Scientist: The target is Nitroimidazol reductase NimA, of the pyridoxamine 5'-phosphate oxidase superfamily, from Rathayibacter.

Target sequence: MTEQPLADSHEVSEYGWSPQGAVVELADSEGWDLLASRTFGHLGVISDGRPDIFPVDYACIDRTLVFRTDVGAKFRAMAHDHHVVFEVDARTAGRTWSVVVTGRVETLPDDSELADQAALVLPPWVPTEWFTWIAVHADGLRGRSFEHRLPIGRLDEAGALTS

Starting minibinder: MDYPVRFEQEGDILIIRFSDGTEIVYNKETGWLTITKGSTTVTRLVEDPEELREIVQRAADRIPGYTFNFYYDPDDGEFKLKVEKN

Predicted complex (target, then binder):
């Protein structure tokens, strides 16, 4: 039956409401649109065999994520192991979404087209500090969204008590 | 005359083409910004007019020999671009 809206979501809990509500898996194009709509995310790297995570300001250019980093520990970890994960999320009224990109990093020349474009749309870097441009080339993307719901036995959308 | 920029505004669409080949397209209704140069395109959501102004100004600052002032005019609800030769 196609007239069951809750059954049309990609994933729906069958055991009633939970604090997060039903999780919807996003199409790849939706995930890339959400990444393009934001400028701040988190980069996960492997550092000495252990996971580490850093906040980054990024640009989304032709499905490539581009950011700047200083040449410290974060840069050295990526030079040692190019496999990364990149995560962006946001919470709006009644909804949370998260997009995770798995991929590999490449150090960009300062004169590359990707670096040139990212420099237009990102806030200026601190003038007295060295940085390098990094691209994340996606191997995969997984986008998910869910609604914030009231506890079981609370109100429906119209404010009526339900079960 | 080799003018450094073309600025067009029709309805909700704003188009700025700089002499270095940079093209900026902004939809005032949706907030979507597209910047094309060479073989690459950046697309992002920009809802703050001040942020749009900063991005356009950074692109304009790449054009030698001119001073640009891009701003939003609250009196008529339109963006303006003023150009002066240095």
């Amino acid at each position: 039956m196609t007239e069951q809206p809750l059954a049309d979501s990609h994933e729906v809990s069958e055991y009633g409401w939970s604090p997060q509500g039903a999780v919807v898996e996003l199409a790849d194009s939706e995930g890339w649109d959400l990444l393009a709509s934001r400028t701040f995310g988190h980069l996960g790297v492997i550092s000495d065999g252990r996971p580490d995570i850093f906040p980054v300001d990024y640009a989304c250019i032709d499905r490539t994520l581009v950011f700047r980093t200083d040449v410290g520990a974060k840069f050295r970890a990526m030079a040692h192991d190019h496999h990364v994960v990149f995560e962006v999320d946001a919470r709006t009224a009644g909804r949370t979404w998260s997009v995770v990109v798995t991929g590999r990093v490449e150090t960009l020349p300062d004169d590359s087209e990707l670096a040139d474009q990212a420099a237009l749309v990102l806030p200026p870097w601190v003038p007295t500090e060295w940085f390098t441009w990094i691209a994340v080339h996606a191997d995969g993307l997984r986008g998910r969204s869910f609604e914030h719901r009231l506890p079981i036995g609370r109100l429906d959308e119209a404010g009526a008590l339900t079960s | 005359m080799d003018y450094p920029v073309r600025f067009e505004q029709e309805g909700d669409i704003l188009i700025i083409r700089f002499s270095d080949g940079t093209e900026i397209v902004y939809n005032k209704e949706t907030g979507w910004l597209t910047i094309t140069k060479g073989s690459t395109t950046v697309t992002r959501l920009v809802e703050d007019p001040e942020e749009l102004r900063e991005i356009v100004q950074r692109a304009a600052d790449r054009i030698p020999g001119y001073t640009f002032n891009f701003y939003y005019d609250p009196d008529d609800g339109e963006f303006k671009l003023k150009v002066e030769k240095n």

Colleague: All structures and outcomes here are computed predictions, so real binding may differ.

Scientist: Arg62, on the binder's helix, forms a salt bridge with target Asp116, hydrogen-bonds to its backbone and rests against target Leu120. Is predicted binding better after Arg62→Asn, or not?

Colleague: It's worse, so Arg62 stays. Asn62 only grazes Leu120 and loses the links to Asp116, probably because it is short and uncharged. Binder Lys37 also loses its salt bridge to Asp116, and binder Ile35 its packing against Leu120.

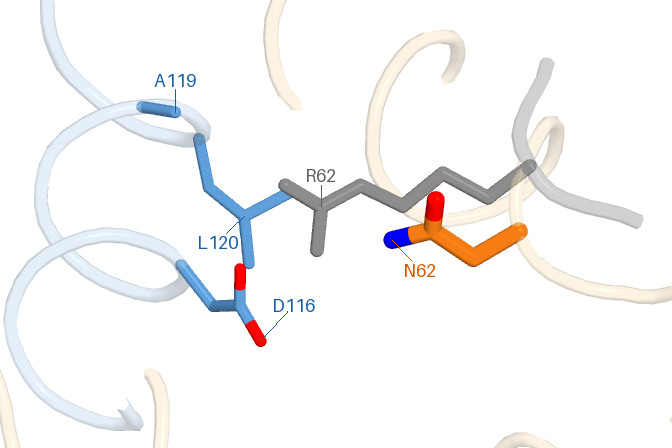
Arg62→Asn near Asp116, Ala119 and Leu120, with the old side chain gray, the new one orange and target residues blue. Throughout, dashed lines are the polar contacts of just the one model drawn; the text goes by what most predictions agree on, which may be fewer bonds.

Scientist: Thr43, on the binder's fifth strand, just brushes target Ala36 and Cys60. Would Thr43→Arg strengthen the modelled grip?

Colleague: Yes, it strengthens predicted binding. Arg43 reaches target Asp33 and forms a salt bridge, which may help by pairing opposite charges where there was little contact. This becomes the best design so far.

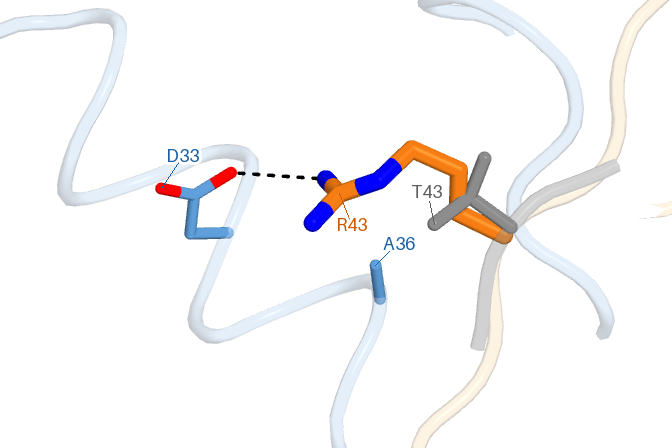
Thr43→Arg beside target Asp33 and Ala36.

Scientist: Arg58, on the binder's helix, lies against target Leu120 and hydrogen-bonds to its backbone. Does Arg58→Tyr improve predicted binding?

Colleague: No, it makes it far worse, and we keep arginine. Tyr58 packs against target Ala119 and Leu120, but the hydrogen bond is gone, and binder Ile35, Ala59 and Arg62 lose contacts too. The ring's packing apparently cannot replace arginine's bond to the backbone.

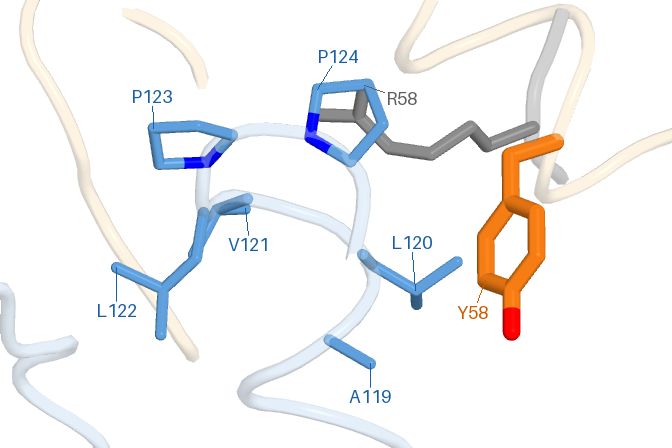
Arg58→Tyr with the target stretch from Ala119 to Pro124.

Scientist: Ile55, in the same helix, sits against target Val121. Is computed binding better after Ile55→Met, or not?

Colleague: Not better; essentially unchanged, so Ile55 stays. Methionine still meets Val121, suggesting that another hydrophobic side chain can do this job. Binder Arg43 gains a backbone hydrogen bond with target Cys60, while binder Arg44 stops packing against Val121.

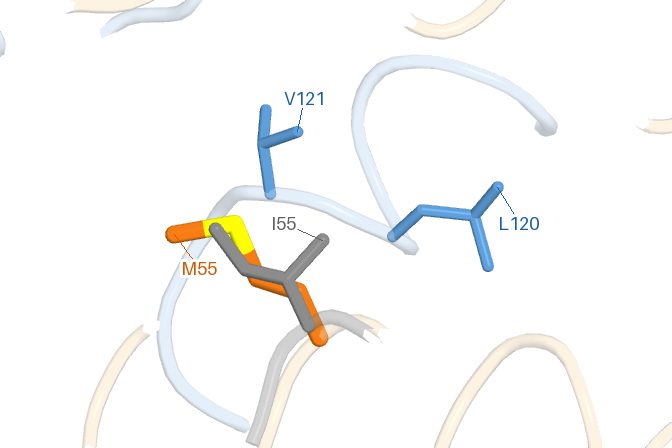
Ile55→Met next to target Leu120 and Val121.

Scientist: Ser39, in a binder loop, hydrogen-bonds to target Glu113 through backbone and side chain. Would Ser39→Asn strengthen the predicted hold?

Colleague: No, it stays roughly where it was, and serine remains. Asn39 keeps only the backbone bond, so the bond from serine's hydroxyl seems to contribute little.

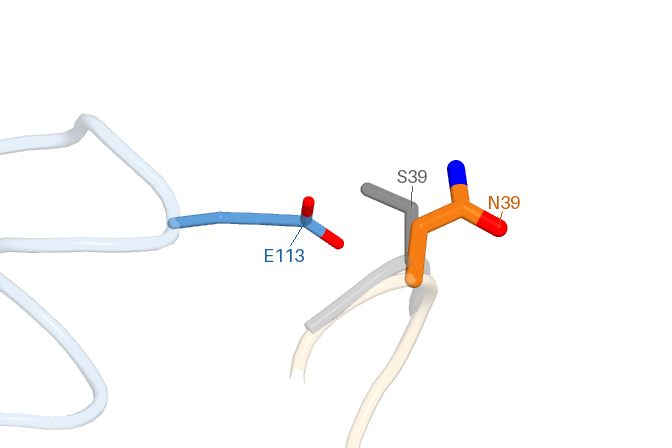
Ser39→Asn beside target Glu113.

Scientist: Leu45, on the binder's fifth strand, touches target Ser37. Does Leu45→Tyr improve modelled binding?

Colleague: No, it makes it worse, so we keep leucine. Tyr45 still touches Ser37 and makes a backbone hydrogen bond with target Ala36, while binder Val42 gains contact with target Gln117. These contacts don't explain the decline.

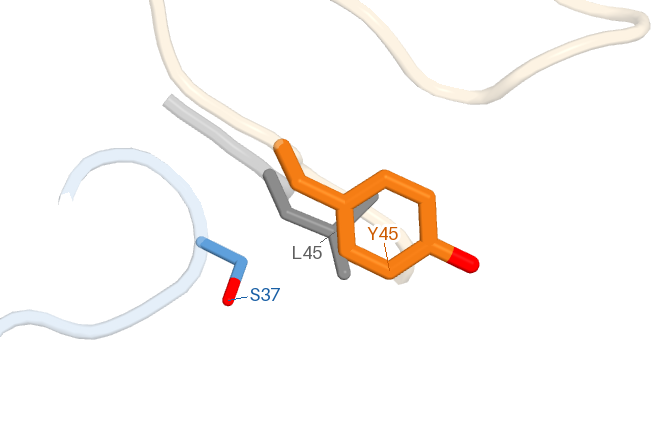
Leu45→Tyr beside target Ser37.

Scientist: Back to binder Ser39 and its hydrogen bonds with target Glu113. Is binding expected to be better after Ser39→Asp, or not?

Colleague: Not better; about the same, and serine stays. Asp39 retains the backbone bond alone. Even a negative charge near the glutamate is tolerated, which suggests the main chain matters more here than the side chain.

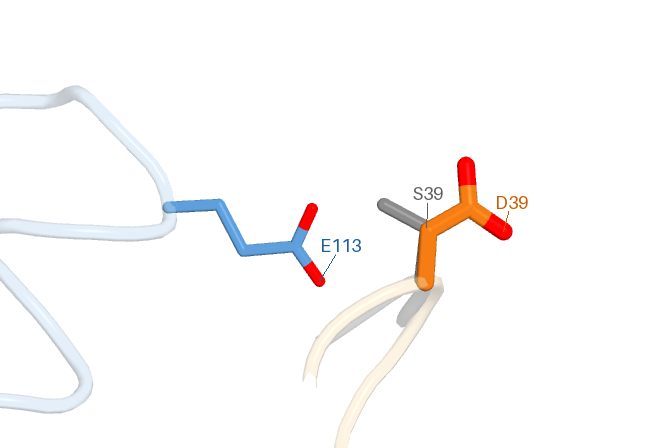
Ser39→Asp with target Glu113.

Scientist: Glu78, on the binder's seventh strand, has no lasting contact with the target. Would Glu78→Asp strengthen the computed grip?

Colleague: No, it hardly moves, and the substitution isn't kept. Asp78 doesn't engage the target either, so shortening this acidic side chain presumably leaves the interface alone.

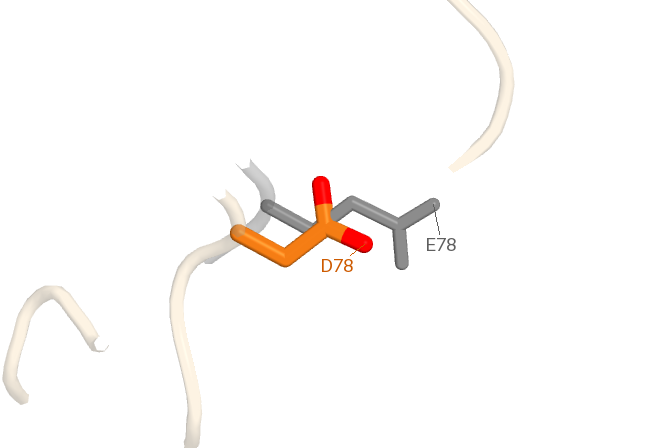
Glu78→Asp, with no target residue near enough to be drawn.

Scientist: Ala59, on the binder's helix, nestles against target Leu120. Does Ala59→Val improve predicted binding?

Colleague: No, it worsens it, so alanine stays. Val59 still meets Leu120, but binder Ile35 loses its contacts with target Gln117 and Leu120, and binder Thr40 comes away from target Ile61. Although binder Val42 gains packing against Gln117, the extra bulk probably shifts how the surfaces fit.

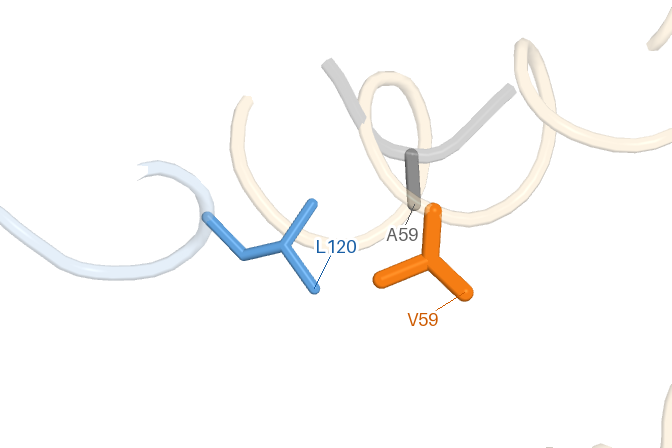
Ala59→Val next to target Leu120.

Scientist: Take binder Ile55 again, resting on target Val121. Is modelled binding better after Ile55→Asp, or not?

Colleague: It's far worse, and isoleucine remains. Asp55 scarcely reaches target Leu120 and Val121. Binder Arg58 picks up contacts with Val121, but binder Arg44 loses its hydrogen bond there, and binder Ala59 leaves Leu120. A short, charged side chain likely suits this hydrophobic patch poorly, since burying a charge is costly.

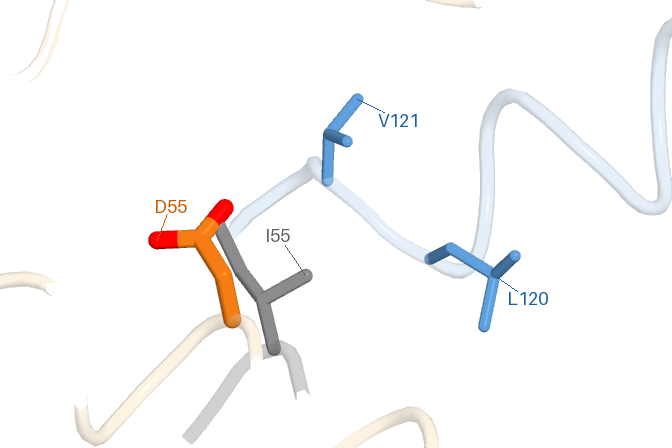
Ile55→Asp near target Leu120 and Val121.

Scientist: Arg44, on the binder's fifth strand, lies against target Thr39 and Val121 and hydrogen-bonds to the Val121 backbone. Would Arg44→Ala strengthen the predicted grip?

Colleague: Yes, it does. Ala44 gives up those contacts and only skims target Ala36. However, binder Arg43 gains packing against Ala36 and a backbone hydrogen bond with target Cys60, and binder Arg62 settles against target Asp116. Removing the long side chain may let the strand seat better. The best design so far now carries Arg43 and Ala44.

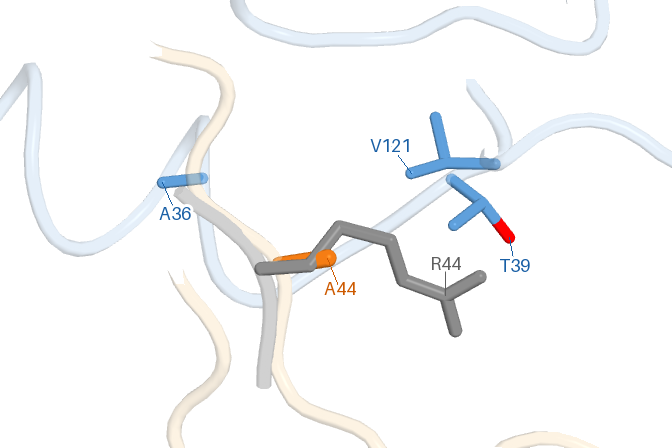
Arg44→Ala among target Ala36, Thr39 and Val121.

Scientist: Binder Arg43 now has those Ala36 and Cys60 contacts, its salt bridge to target Asp33 and a hydrogen bond to the backbone of target Trp32. Does Arg43→Ile improve computed binding?

Colleague: No, it makes it worse, so arginine stays. Ile43 holds on to Ala36 and Cys60 but loses Trp32 and Asp33. Binder Ser39 also loses its backbone bond to target Glu113, and binder Thr40 its packing against target Ile61. The cost could come from that wider disturbance, so we can't pin it on the salt bridge.

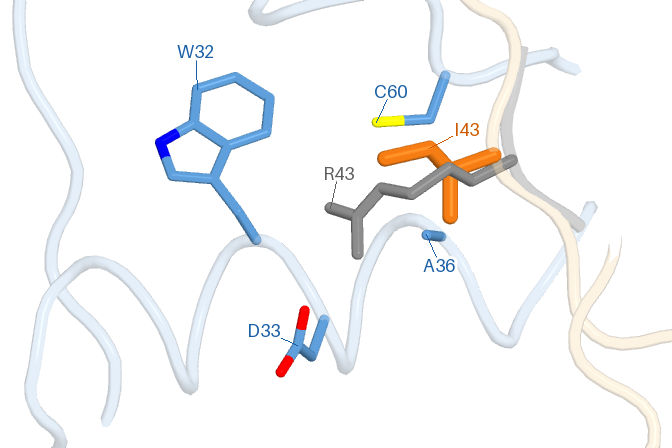
Arg43→Ile with target Trp32, Asp33, Ala36 and Cys60.

Scientist: Thr41, on the same binder strand, uses its backbone to hydrogen-bond with target Asp62. Is predicted binding better after Thr41→Tyr, or not?

Colleague: It's much worse, and we keep threonine. Tyr41 retains only the bond to the Asp62 backbone. Binder Ser39 and Thr40 lose backbone bonds to target Glu113 and Gln117 respectively, and Thr40 parts from target Ile61. The large ring may displace this end of the strand.

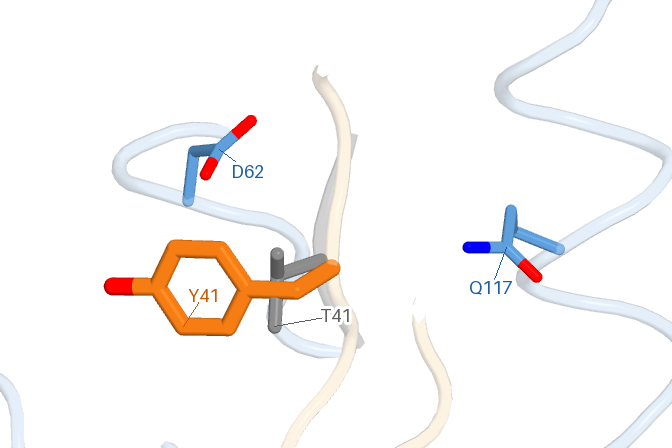
Thr41→Tyr near target Asp62 and Gln117.

Scientist: Ile35, on the binder's fourth strand, packs against target Leu120, and its backbone hydrogen-bonds to target Gln117. Would Ile35→Met strengthen the modelled hold?

Colleague: No, it weakens it greatly, so isoleucine stays. Met35 touches both residues but loses the hydrogen bond. Binder Lys37 and Arg62 gain salt bridges to target Asp116, though Arg62 stops packing there. Isoleucine's branched shape favors strands and may keep the backbone positioned for Gln117.

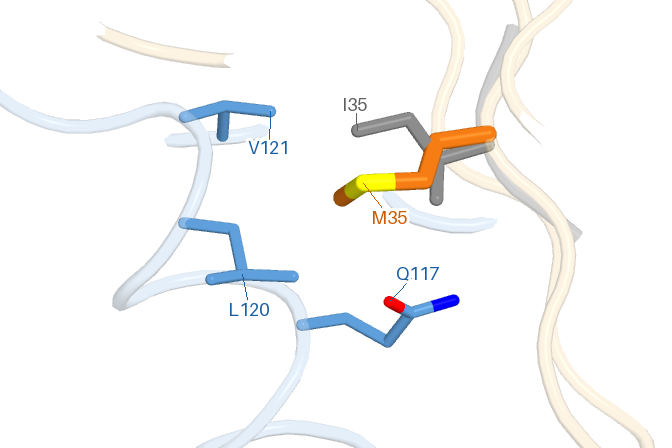
Ile35→Met beside target Gln117, Leu120 and Val121.

Scientist: Thr40, on the binder's fifth strand, touches target Ile61 and Glu113 and bonds to target Gln117 through backbone and side chain. Does Thr40→Arg improve predicted binding?

Colleague: No, it's roughly neutral and isn't carried forward. Arg40 adds packing against target Leu114 and a salt bridge with target Asp62, but drops the side-chain bond to Gln117. Binder Ser39 and Arg62 also lose contacts, so gains and losses plausibly cancel.

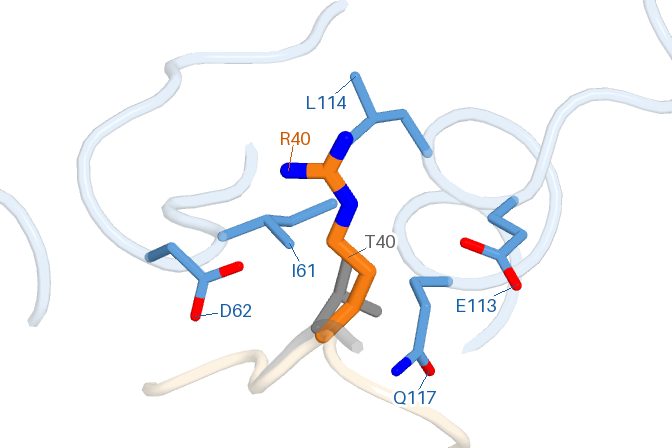
Thr40→Arg among target Ile61, Asp62, Glu113, Leu114 and Gln117.

Scientist: Return to binder Ala59, against target Leu120. Is computed binding better after Ala59→Gln, or not?

Colleague: It's worse, and alanine remains. Gln59 still touches Leu120, so the contacts offer no explanation. Together with the valine result, it suggests that this spot prefers a small side chain.

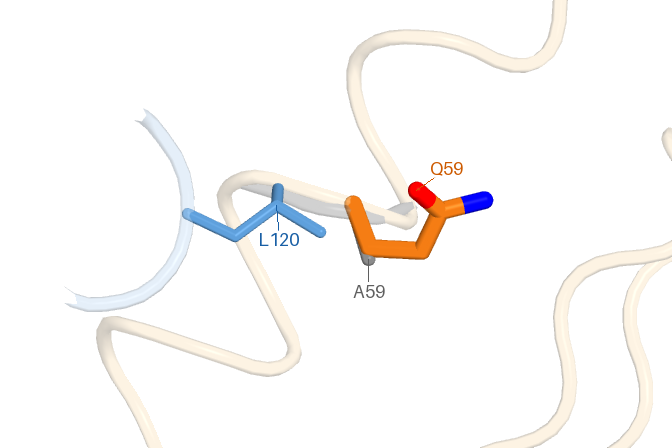
Ala59→Gln beside target Leu120.

Scientist: Binder Arg58 still leans on target Leu120 and bonds to its backbone. Would Arg58→Met strengthen the expected grip?

Colleague: No, it weakens it sharply, so we keep arginine. Met58 preserves the packing, but its side chain cannot donate a hydrogen bond. Tyrosine loses the same bond, which points to that interaction as arginine's likely contribution.

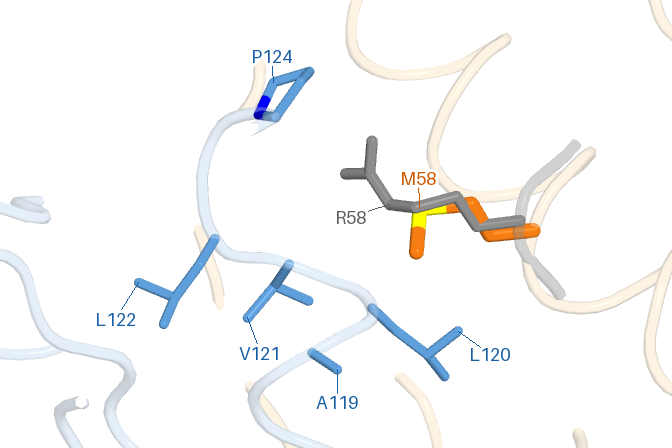
Arg58→Met near target Ala119, Leu120, Val121, Leu122 and Pro124.

Scientist: Binder Arg43 contacts target Trp32, Asp33, Ala36 and Cys60. Does Arg43→Thr, restoring the starting residue, improve predicted binding?

Colleague: No, it's about level with the best design so far, and Arg43 stays. Thr43 keeps the Ala36 packing and Cys60 backbone bond but loses Trp32 and Asp33, while binder Leu45 gains a backbone bond with Ala36. With Ala44 present, the salt bridge appears dispensable, perhaps because the strand already sits well.

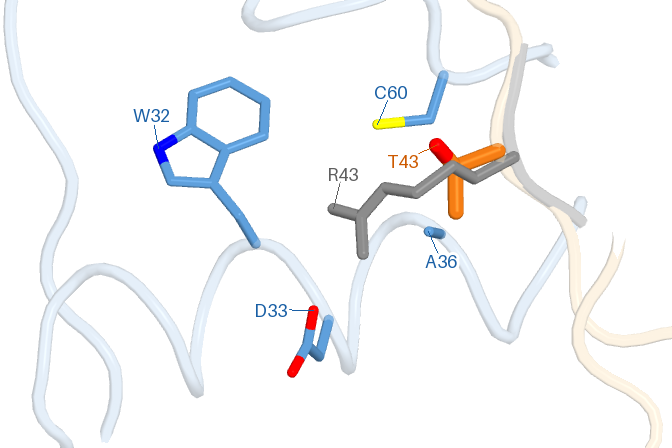
Arg43→Thr with target Trp32, Asp33, Ala36 and Cys60.

Scientist: Which design is best overall?

Colleague: The one combining Thr43→Arg and Arg44→Ala. It is predicted to bind far better than the starting design, and its interface is modelled with confidence.

Final sequence: MDYPVRFEQEGDILIIRFSDGTEIVYNKETGWLTITKGSTTVRALVEDPEELREIVQRAADRIPGYTFNFYYDPDDGEFKLKVEKN

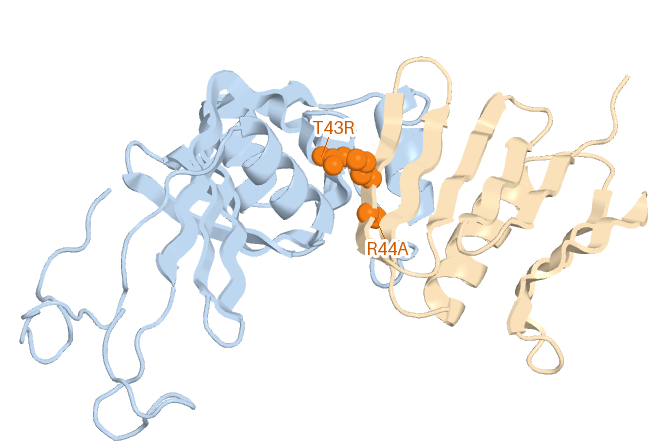
The whole final complex, with the target pale blue, the binder pale orange, and binder Arg43 and Ala44 as orange spheres.

Scientist: So what does this target want from a binder?

Colleague: The predictions favor a strand that pairs its backbone with target Cys60 and Asp62, through binder positions 43 and 41. Alanine suits position 44 better than arginine, and beside it arginine or threonine serves at 43. Binder Ile35 and Thr40 offer their backbones to target Gln117. There is some freedom nearby, with asparagine or aspartate tolerated at 39 and arginine at 40.

Around target Leu120 and Val121, they favor close hydrophobic packing: isoleucine at binder position 35, isoleucine or methionine at 55, and a small alanine at 59. Arginines at 58 and 62 border that patch and hydrogen-bond to the backbones of target Leu120 and Asp116.

The largest predicted penalties come from aspartate at 55, tyrosine at 41, methionine at 35, and tyrosine or methionine at 58. Larger residues at 59, asparagine at 62, isoleucine at 43 and tyrosine at 45 are also best avoided, even where they add contacts.